# Side-chain preferences of a minibinder against HypA

The binder covers a surface of the bacterial hydrogenase maturation factor HypA where the N-terminal helix lies beside the exposed edge of a β-strand. The strand offers backbone groups for hydrogen bonding, while the seam between strand and helix is largely nonpolar and bordered by charged side chains.

Target sequence: MHEMSIALGVVDIAEKAFRESGASRIESITLQIGALAGVQLESLYFVWPSAVAGTALEGADRIIESTDGQAVCLECEQPFALKHHFDACPHCNSYFKNIIAGKELNVKSMAFIMDESPQPAPSNN

Starting sequence of the 70-residue minibinder: RRKVLNAYELLEINARAVAKSPPTKVSRDLNALFAEAFEKMEGKSPEEKERIAEEYFFRQFRYLVEQLRQ

A model of the two together, with the target as the first chain:
Amino acid sequence: MHEMSIALGVVDIAEKAFRESGASRIESITLQIGALAGVQLESLYFVWPSAVAGTALEGADRIIESTDGQAVCLECEQPFALKHHFDACPHCNSYFKNIIAGKELNVKSMAFIMDESPQPAPSNN
Amino acid sequence: RRKVLNAYELLEINARAVAKSPPTKVSRDLNALFAEAFEKMEGKSPEEKERIAEEYFFRQFRYLVEQLRQ
Repeated sequence: MHEMSIALGVVDIAEKAFRESGASRIESITLQIGALAGVQLESLYFVWPSAVAGTALEGADRIIESTDGQAVCLECEQPFALKHHFDACPHCNSYFKNIIAGKELNVKSMAFIMDESPQPAPSNN
Repeated sequence: RRKVLNAYELLEINARAVAKSPPTKVSRDLNALFAEAFEKMEGKSPEEKERIAEEYFFRQFRYLVEQLRQ
């Protein structure tokens, strides 16, 4: 599954960073995922718990920053928003365009907890 | 206490982790990608380094997705 592979790739990056950070846990991870990145967000949400189970991301907040699709028409040079790669320019109906935003797929940031807070443990261990 | 790492700091820390990993095709390909990124960052401002890091995370994700589809 494409979205499972993406989630596992994020886990790989996050666990490597976690091991090198000296942190106690990962608080959050922020992903930047554009509307044109080829990622079905609902599918990603569905597989995410399975992908992160037993990993350093299991208890972390997953934050998705979405970016709308934007292109510049190559015929009339007008910028326009698009939801699909195949959308035509609304000004001149050309399909020739330069996509300038919406293809993002990356880890934008991670927040770590470096020290354990003095607070009760929630479970036996 | 809480510490936030941006894309550049995450790329740097990931590169250290992969450099310590056993040599595989994937680890060698990632090390080459990181080396390319750091060469491109040479002499750049912190803001430019972050933009380059975001670009190279995109390339890393695309590479990993392709490897996992097999």

In the starting design, the binder's N-terminal strand and its flanking residues pair with the target backbone at K108, M110, F112 and M114. The binder's first helix crosses target I13, K16, A17 and E20, and its third helix sets F61 between the target's helix and strand.

All structures and outcomes described here are computational predictions, untested by experiment. Each mutant is made from the incumbent, the best design so far, and is compared with it.

## V4I and L5K

Together, V4I and L5K are predicted to impair binding severely. In the incumbent, binder V4 touches target A111, while binder L5 rests against target F112 and pairs with the backbone of M110. The mutant cannot be placed reliably on the target. A charged lysine beside an aromatic patch is a plausible cause, although its effect cannot be separated from that of the larger isoleucine. The starting design is retained.

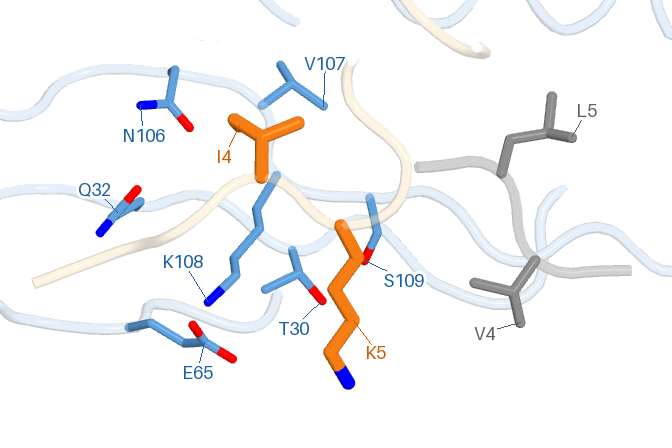
V4I and L5K, with the mutant laid onto the incumbent's pose, showing old side chains in gray, new ones in orange and target residues, including N106, V107, K108 and S109, in blue. Here and below, any dashes link polar atoms that lie close in one sampled model; the text follows the consensus of the predictions, so the two can differ.

## F61Y

The single mutation F61Y is predicted to impair binding. Binder F61 sits among target G9, V10, I13, L105, N106 and V107, bridging helix and strand. The tyrosine mutant has no dependable binding geometry, so any explanation is tentative, but a hydroxyl is probably costly to bury in this mostly nonpolar seam. Phenylalanine stays.

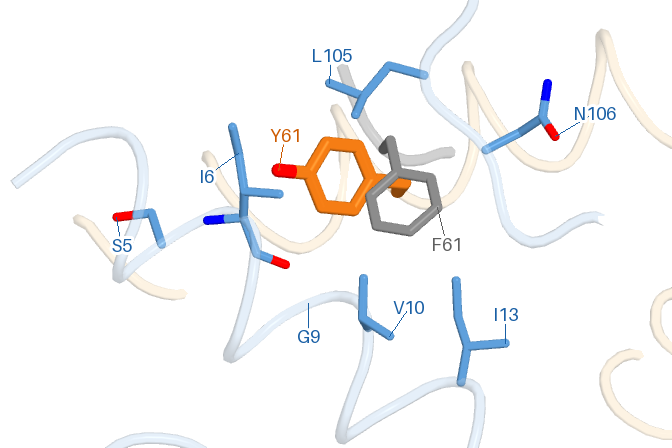
F61Y with target S5, I6, G9, V10, I13, L105 and N106.

## L10E and L68G

A large loss of predicted binding follows from L10E and L68G. Binder L10 normally lies against target S109 and M110, and binder L68 against target S5. With both replaced, the position of the binder becomes uncertain. Glutamate brings charge to a nonpolar contact, and glycine removes a side chain while tending to loosen a helix, so either could be responsible. Neither is kept.

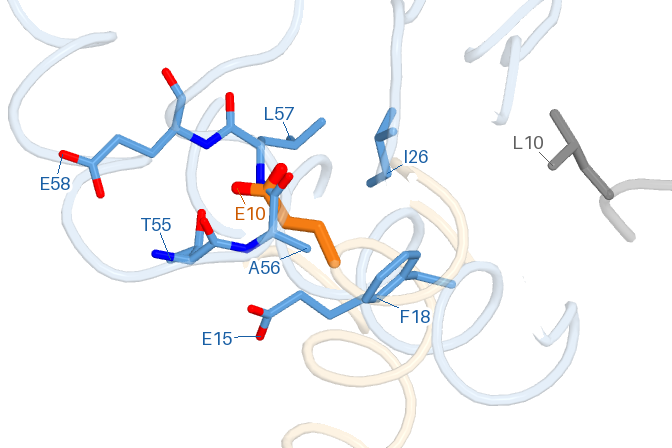
L10E, with the mutant laid onto the incumbent's pose and target E15, F18, I26 and T55 to E58 drawn.

## F58D

F58D is predicted to improve binding. The phenylalanine in the binder's third helix leans on target L105, whereas the aspartate hydrogen-bonds to that residue's backbone. Binder R62 also gains a hydrogen bond to the backbone of target K103. This spot, where a target loop enters the strand, appears to offer backbone groups that polar side chains can use better than an aromatic ring can. The mutant becomes the incumbent.

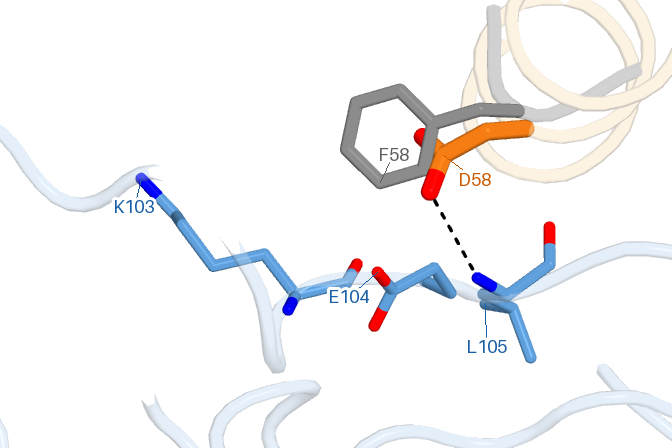
F58D beside target K103, E104 and L105.

## L5M

Predicted binding improves with L5M. Like leucine, methionine on the binder's strand contacts target F112 and keeps the backbone hydrogen bond to M110, while binder R1 loses a backbone bond to target D115. These contacts do not explain the gain, though the flexible, unbranched side chain may settle more easily against the ring. L5M is carried forward.

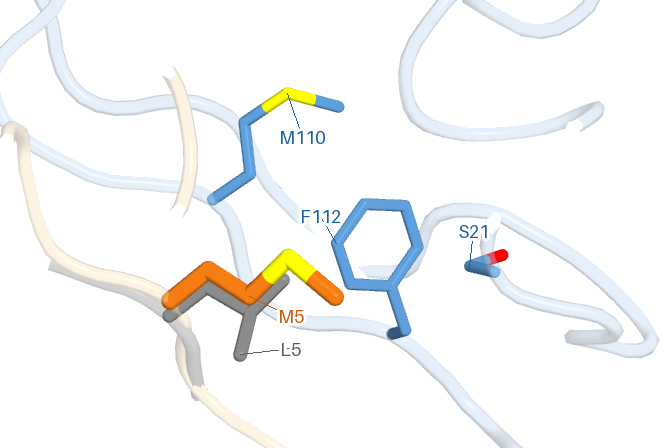
L5M with target S21, M110 and F112.

## F61Y and L64R

Combining F61Y with L64R is predicted to impair binding greatly. Binder Y61 keeps most of the phenylalanine's contacts and hydrogen-bonds to the backbone of target I6, but no longer reaches N106. Binder R64 preserves the leucine's contact with target I13 and adds a salt bridge to D12, yet it also approaches the positive charge of target K16. Binder K20 loses its packing against target E20.

The new polar bonds evidently do not pay for the changes, perhaps because of hydroxyl burial and charge repulsion. F61Y was already unfavorable alone in the starting design, so the arginine need not bear all the blame. The incumbent stands.

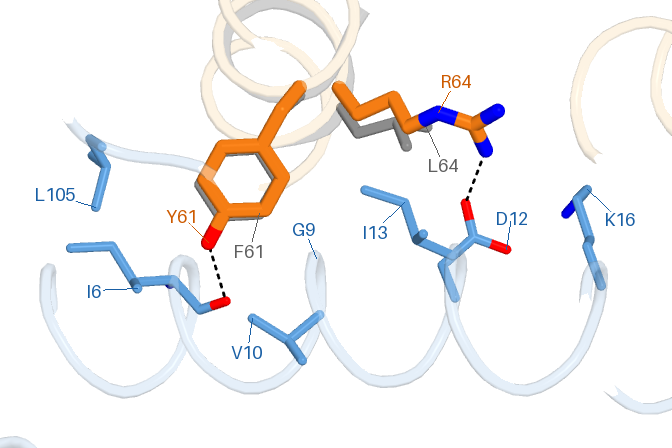
F61Y and L64R among target I6, G9, V10, D12, I13, K16 and L105.

## K3F and A7L

The mutant carrying K3F and A7L is predicted to bind better. On the binder's strand, K3 packs only against target M114, whereas F3 also reaches S21, A23 and F112. At the start of the first helix, binder L7 adds a contact with target N106 that alanine lacks. Both positions keep their backbone hydrogen bonds, and binder N14 gains contact with target K16. The larger nonpolar surfaces probably reinforce the strand pairing at either end, although their individual contributions are unknown. Both mutations enter the incumbent.

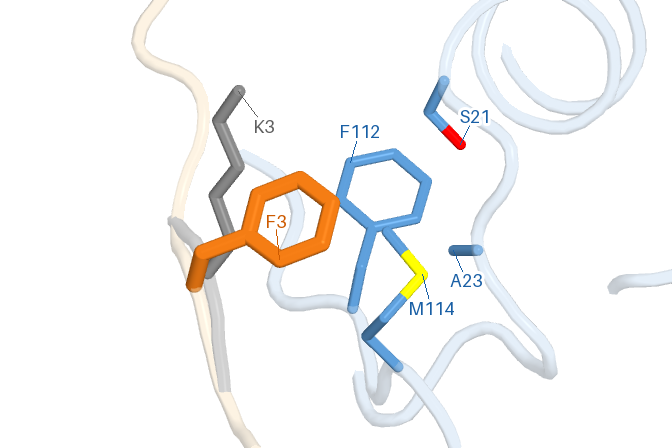
K3F with target S21, A23, F112 and M114.

## L64S

L64S impairs predicted binding. Leucine in the binder's third helix covers target D12 and I13, while serine only grazes D12. The short, polar side chain presumably leaves this part of the target helix less well covered, and it is also a poorer helix former. Leucine is retained.

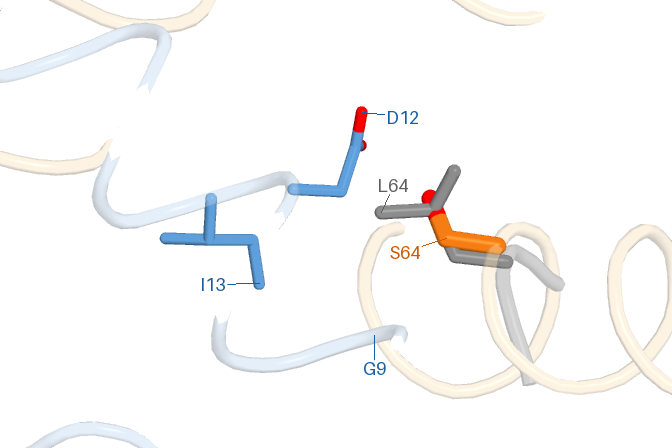
L64S opposite target G9, D12 and I13.

## K20Y and R69E

Introducing K20Y and R69E is predicted to improve binding. In the binder's first helix, K20 gives up a salt bridge to target E20, and the tyrosine finds no lasting partner. Near the end of the third helix, R69 only brushes target H2 and S5, whereas E69 lies against both and hydrogen-bonds to H2.

Elsewhere, binder L7 gains contact with target K108, and binder D58 forms hydrogen bonds to target N106 and, once again, the L105 backbone. Binder I13 and A17 lose their respective contacts with target S21 and E20. The glutamate offers the more visible explanation, but neither mutation is tested alone. The pair is carried forward.

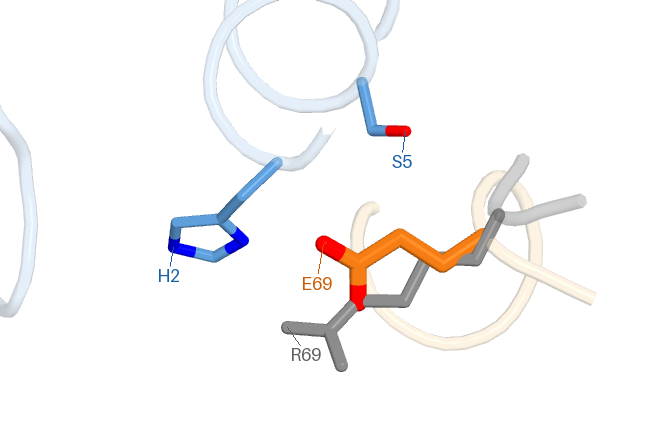
R69E beside target H2 and S5.

## F3W

With F3W, binding is predicted to weaken. Tryptophan keeps the backbone bond to target F112 and the contact with M114, but loses the phenylalanine's packing against S21, A23 and F112. Binder D58 also disengages from target N106. The larger ring may be unable to settle into the space that phenylalanine occupies, and the incumbent is unchanged.

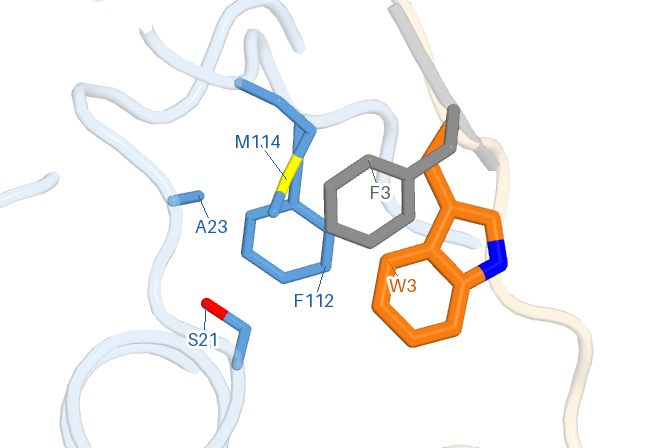
F3W with target S21, A23, F112 and M114.

## Q60R

Q60R is predicted to impair binding sharply. Glutamine in the binder's third helix makes only marginal contact with target I13. Arginine lies against I13 and forms a salt bridge with target D12, but comes close to target K16. Contacts also disappear between binder N14 and target K16, binder F57 and target N106, and binder D58 and the target L105 backbone. As with R64, a cation reaching D12 meets the neighboring lysine, and repulsion or the accompanying rearrangement may outweigh the salt bridge. Glutamine stays.

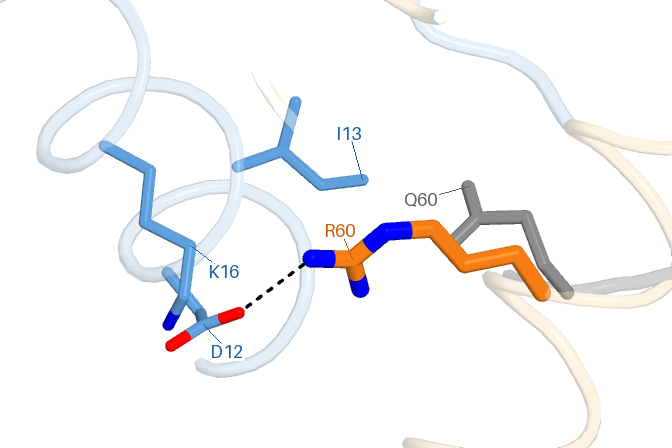
Q60R near target D12, I13 and K16.

## F3L and F61L

The double mutation F3L and F61L is expected to impair binding. Binder L3 keeps its backbone bond, but its side chain reaches only target M114. Binder L61 remains against target G9, V10, I13 and L105 but loses I6. Peripheral contacts shift in both directions, including loss of the hydrogen bond from binder D58 to target N106. Leucine seems to fill these sites less completely than phenylalanine, though the cost cannot be divided between them. Neither mutation is adopted.

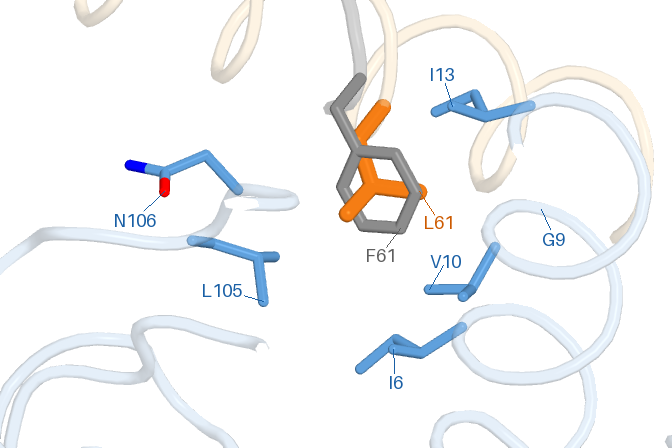
F61L among target I6, G9, V10, I13, L105 and N106.

## R1Y and F57Q

Predicted binding falls steeply with R1Y and F57Q. In the incumbent, binder R1 pairs through its backbone with target M114, and F57 in the third helix rests on target N106 and V107. The mutant yields no trustworthy arrangement of the complex. Because tyrosine could in principle make the same backbone bond, loss of the F57 ring is the likelier cause, but this remains an inference. The incumbent is kept.

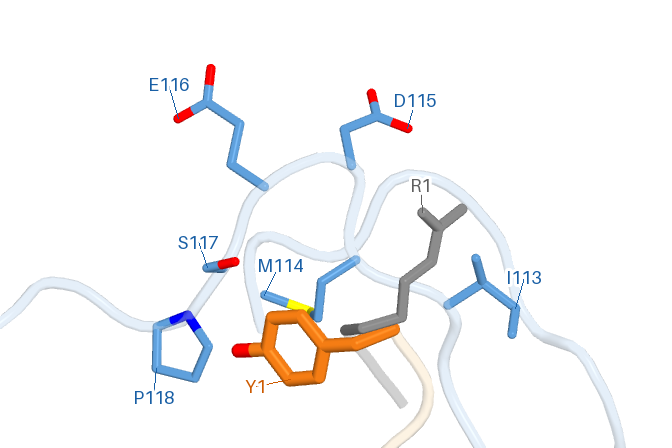
R1Y with the target segment from I113 to P118.

## D58L and R62G

Pairing D58L with R62G is predicted to impair binding. Binder L58 touches target L105 but cannot reproduce the aspartate's hydrogen bonds to L105 and N106. Binder G62 loses both the arginine's bond to the target K103 backbone and its contact with L105. Binder L64 also withdraws from target G9 and D12, and contacts gained elsewhere along the target helix do not compensate. The result fits a preference for hydrogen bonding here, although glycine may also destabilize the binder's helix. Both mutations are discarded.

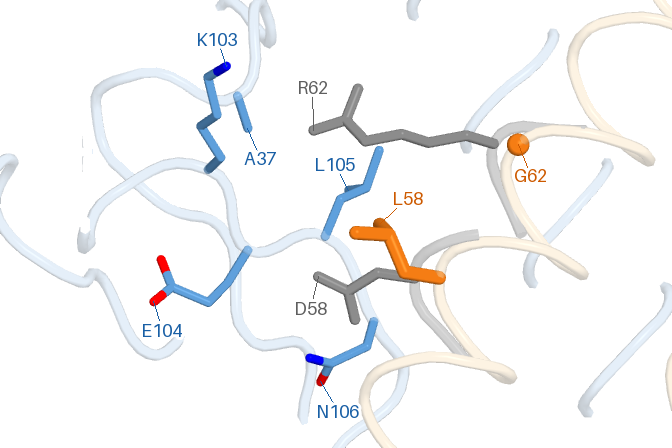
D58L and R62G with target A37 and K103 to N106.

## L10V and R62W

L10V and R62W together lower predicted binding. Binder L10 spans target V107, S109 and M110, whereas the shorter valine reaches only M110. Binder W62 contacts target H2 and L105 but lacks the arginine's bond to K103, and nearby binder D58 loses its hydrogen bonds to the target. Thinner packing and a disrupted polar cluster could each contribute. The incumbent remains in place.

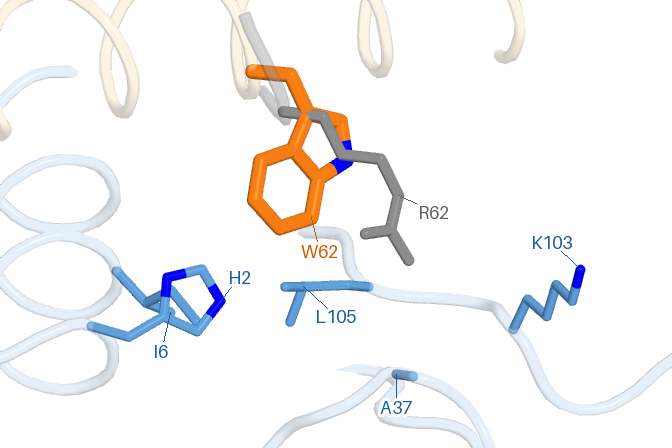
R62W with target H2, I6, A37, K103 and L105.

## F3I and L7M

The combination of F3I and L7M is predicted to impair binding. Binder I3 holds on to target F112 and M114 but falls short of S21 and A23. Binder M7 adds target V107 to the leucine's contacts, yet loses the backbone hydrogen bond to K108. Reduced reach at one end of the paired segment and weaker pairing at the other may both matter. Neither mutation is retained.

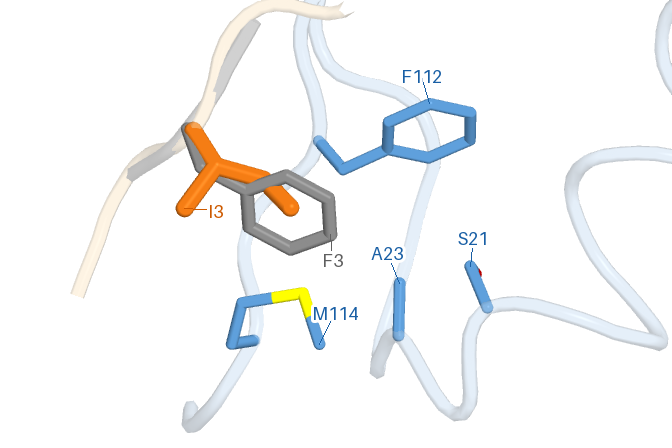
F3I with target S21, A23, F112 and M114.

## The design carrying K3F, L5M, A7L, K20Y, F58D and R69E

The best design in the series is the incumbent established by K20Y and R69E, which also carries F58D, L5M, K3F and A7L. It is predicted to bind far better than the starting design, and its interface is modelled with confidence.

Final sequence: RRFVMNLYELLEINARAVAYSPPTKVSRDLNALFAEAFEKMEGKSPEEKERIAEEYFDRQFRYLVEQLEQ

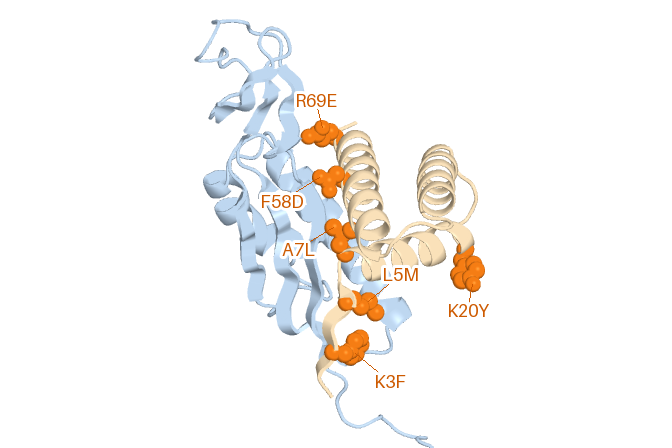
The final complex, with the target in pale blue, the binder in pale orange and side chains that differ from the start as orange spheres.

## What HypA asks of a binder

The predictions favor a binder that pairs with the target's exposed strand and supports that pairing with nonpolar side chains. At binder position 3, phenylalanine reaches target S21 and A23, which tryptophan, leucine and isoleucine all miss. Methionine is preferred to leucine at position 5. Leucines suit positions 7 and 10, although that evidence comes from paired mutations.

On the binder's third helix, the favored arrangement places phenylalanine at position 61 in the nonpolar seam, flanked by F57 and L64, with V65 and L68 continuing along the target helix. Polar residues suit the rim, where binder D58 and R62 hydrogen-bond to the target segment from K103 to N106 and binder E69 meets target H2. Of these, only the aspartate is supported by a single mutation.

The predictions disfavor a hydroxyl on the ring at binder position 61, a small polar residue at 64 and, less certainly, charge at 5 or 10 and glycine in the third helix. They also argue against arginine at 60 or 64, where a salt bridge to target D12 brings the binder's positive charge close to target K16.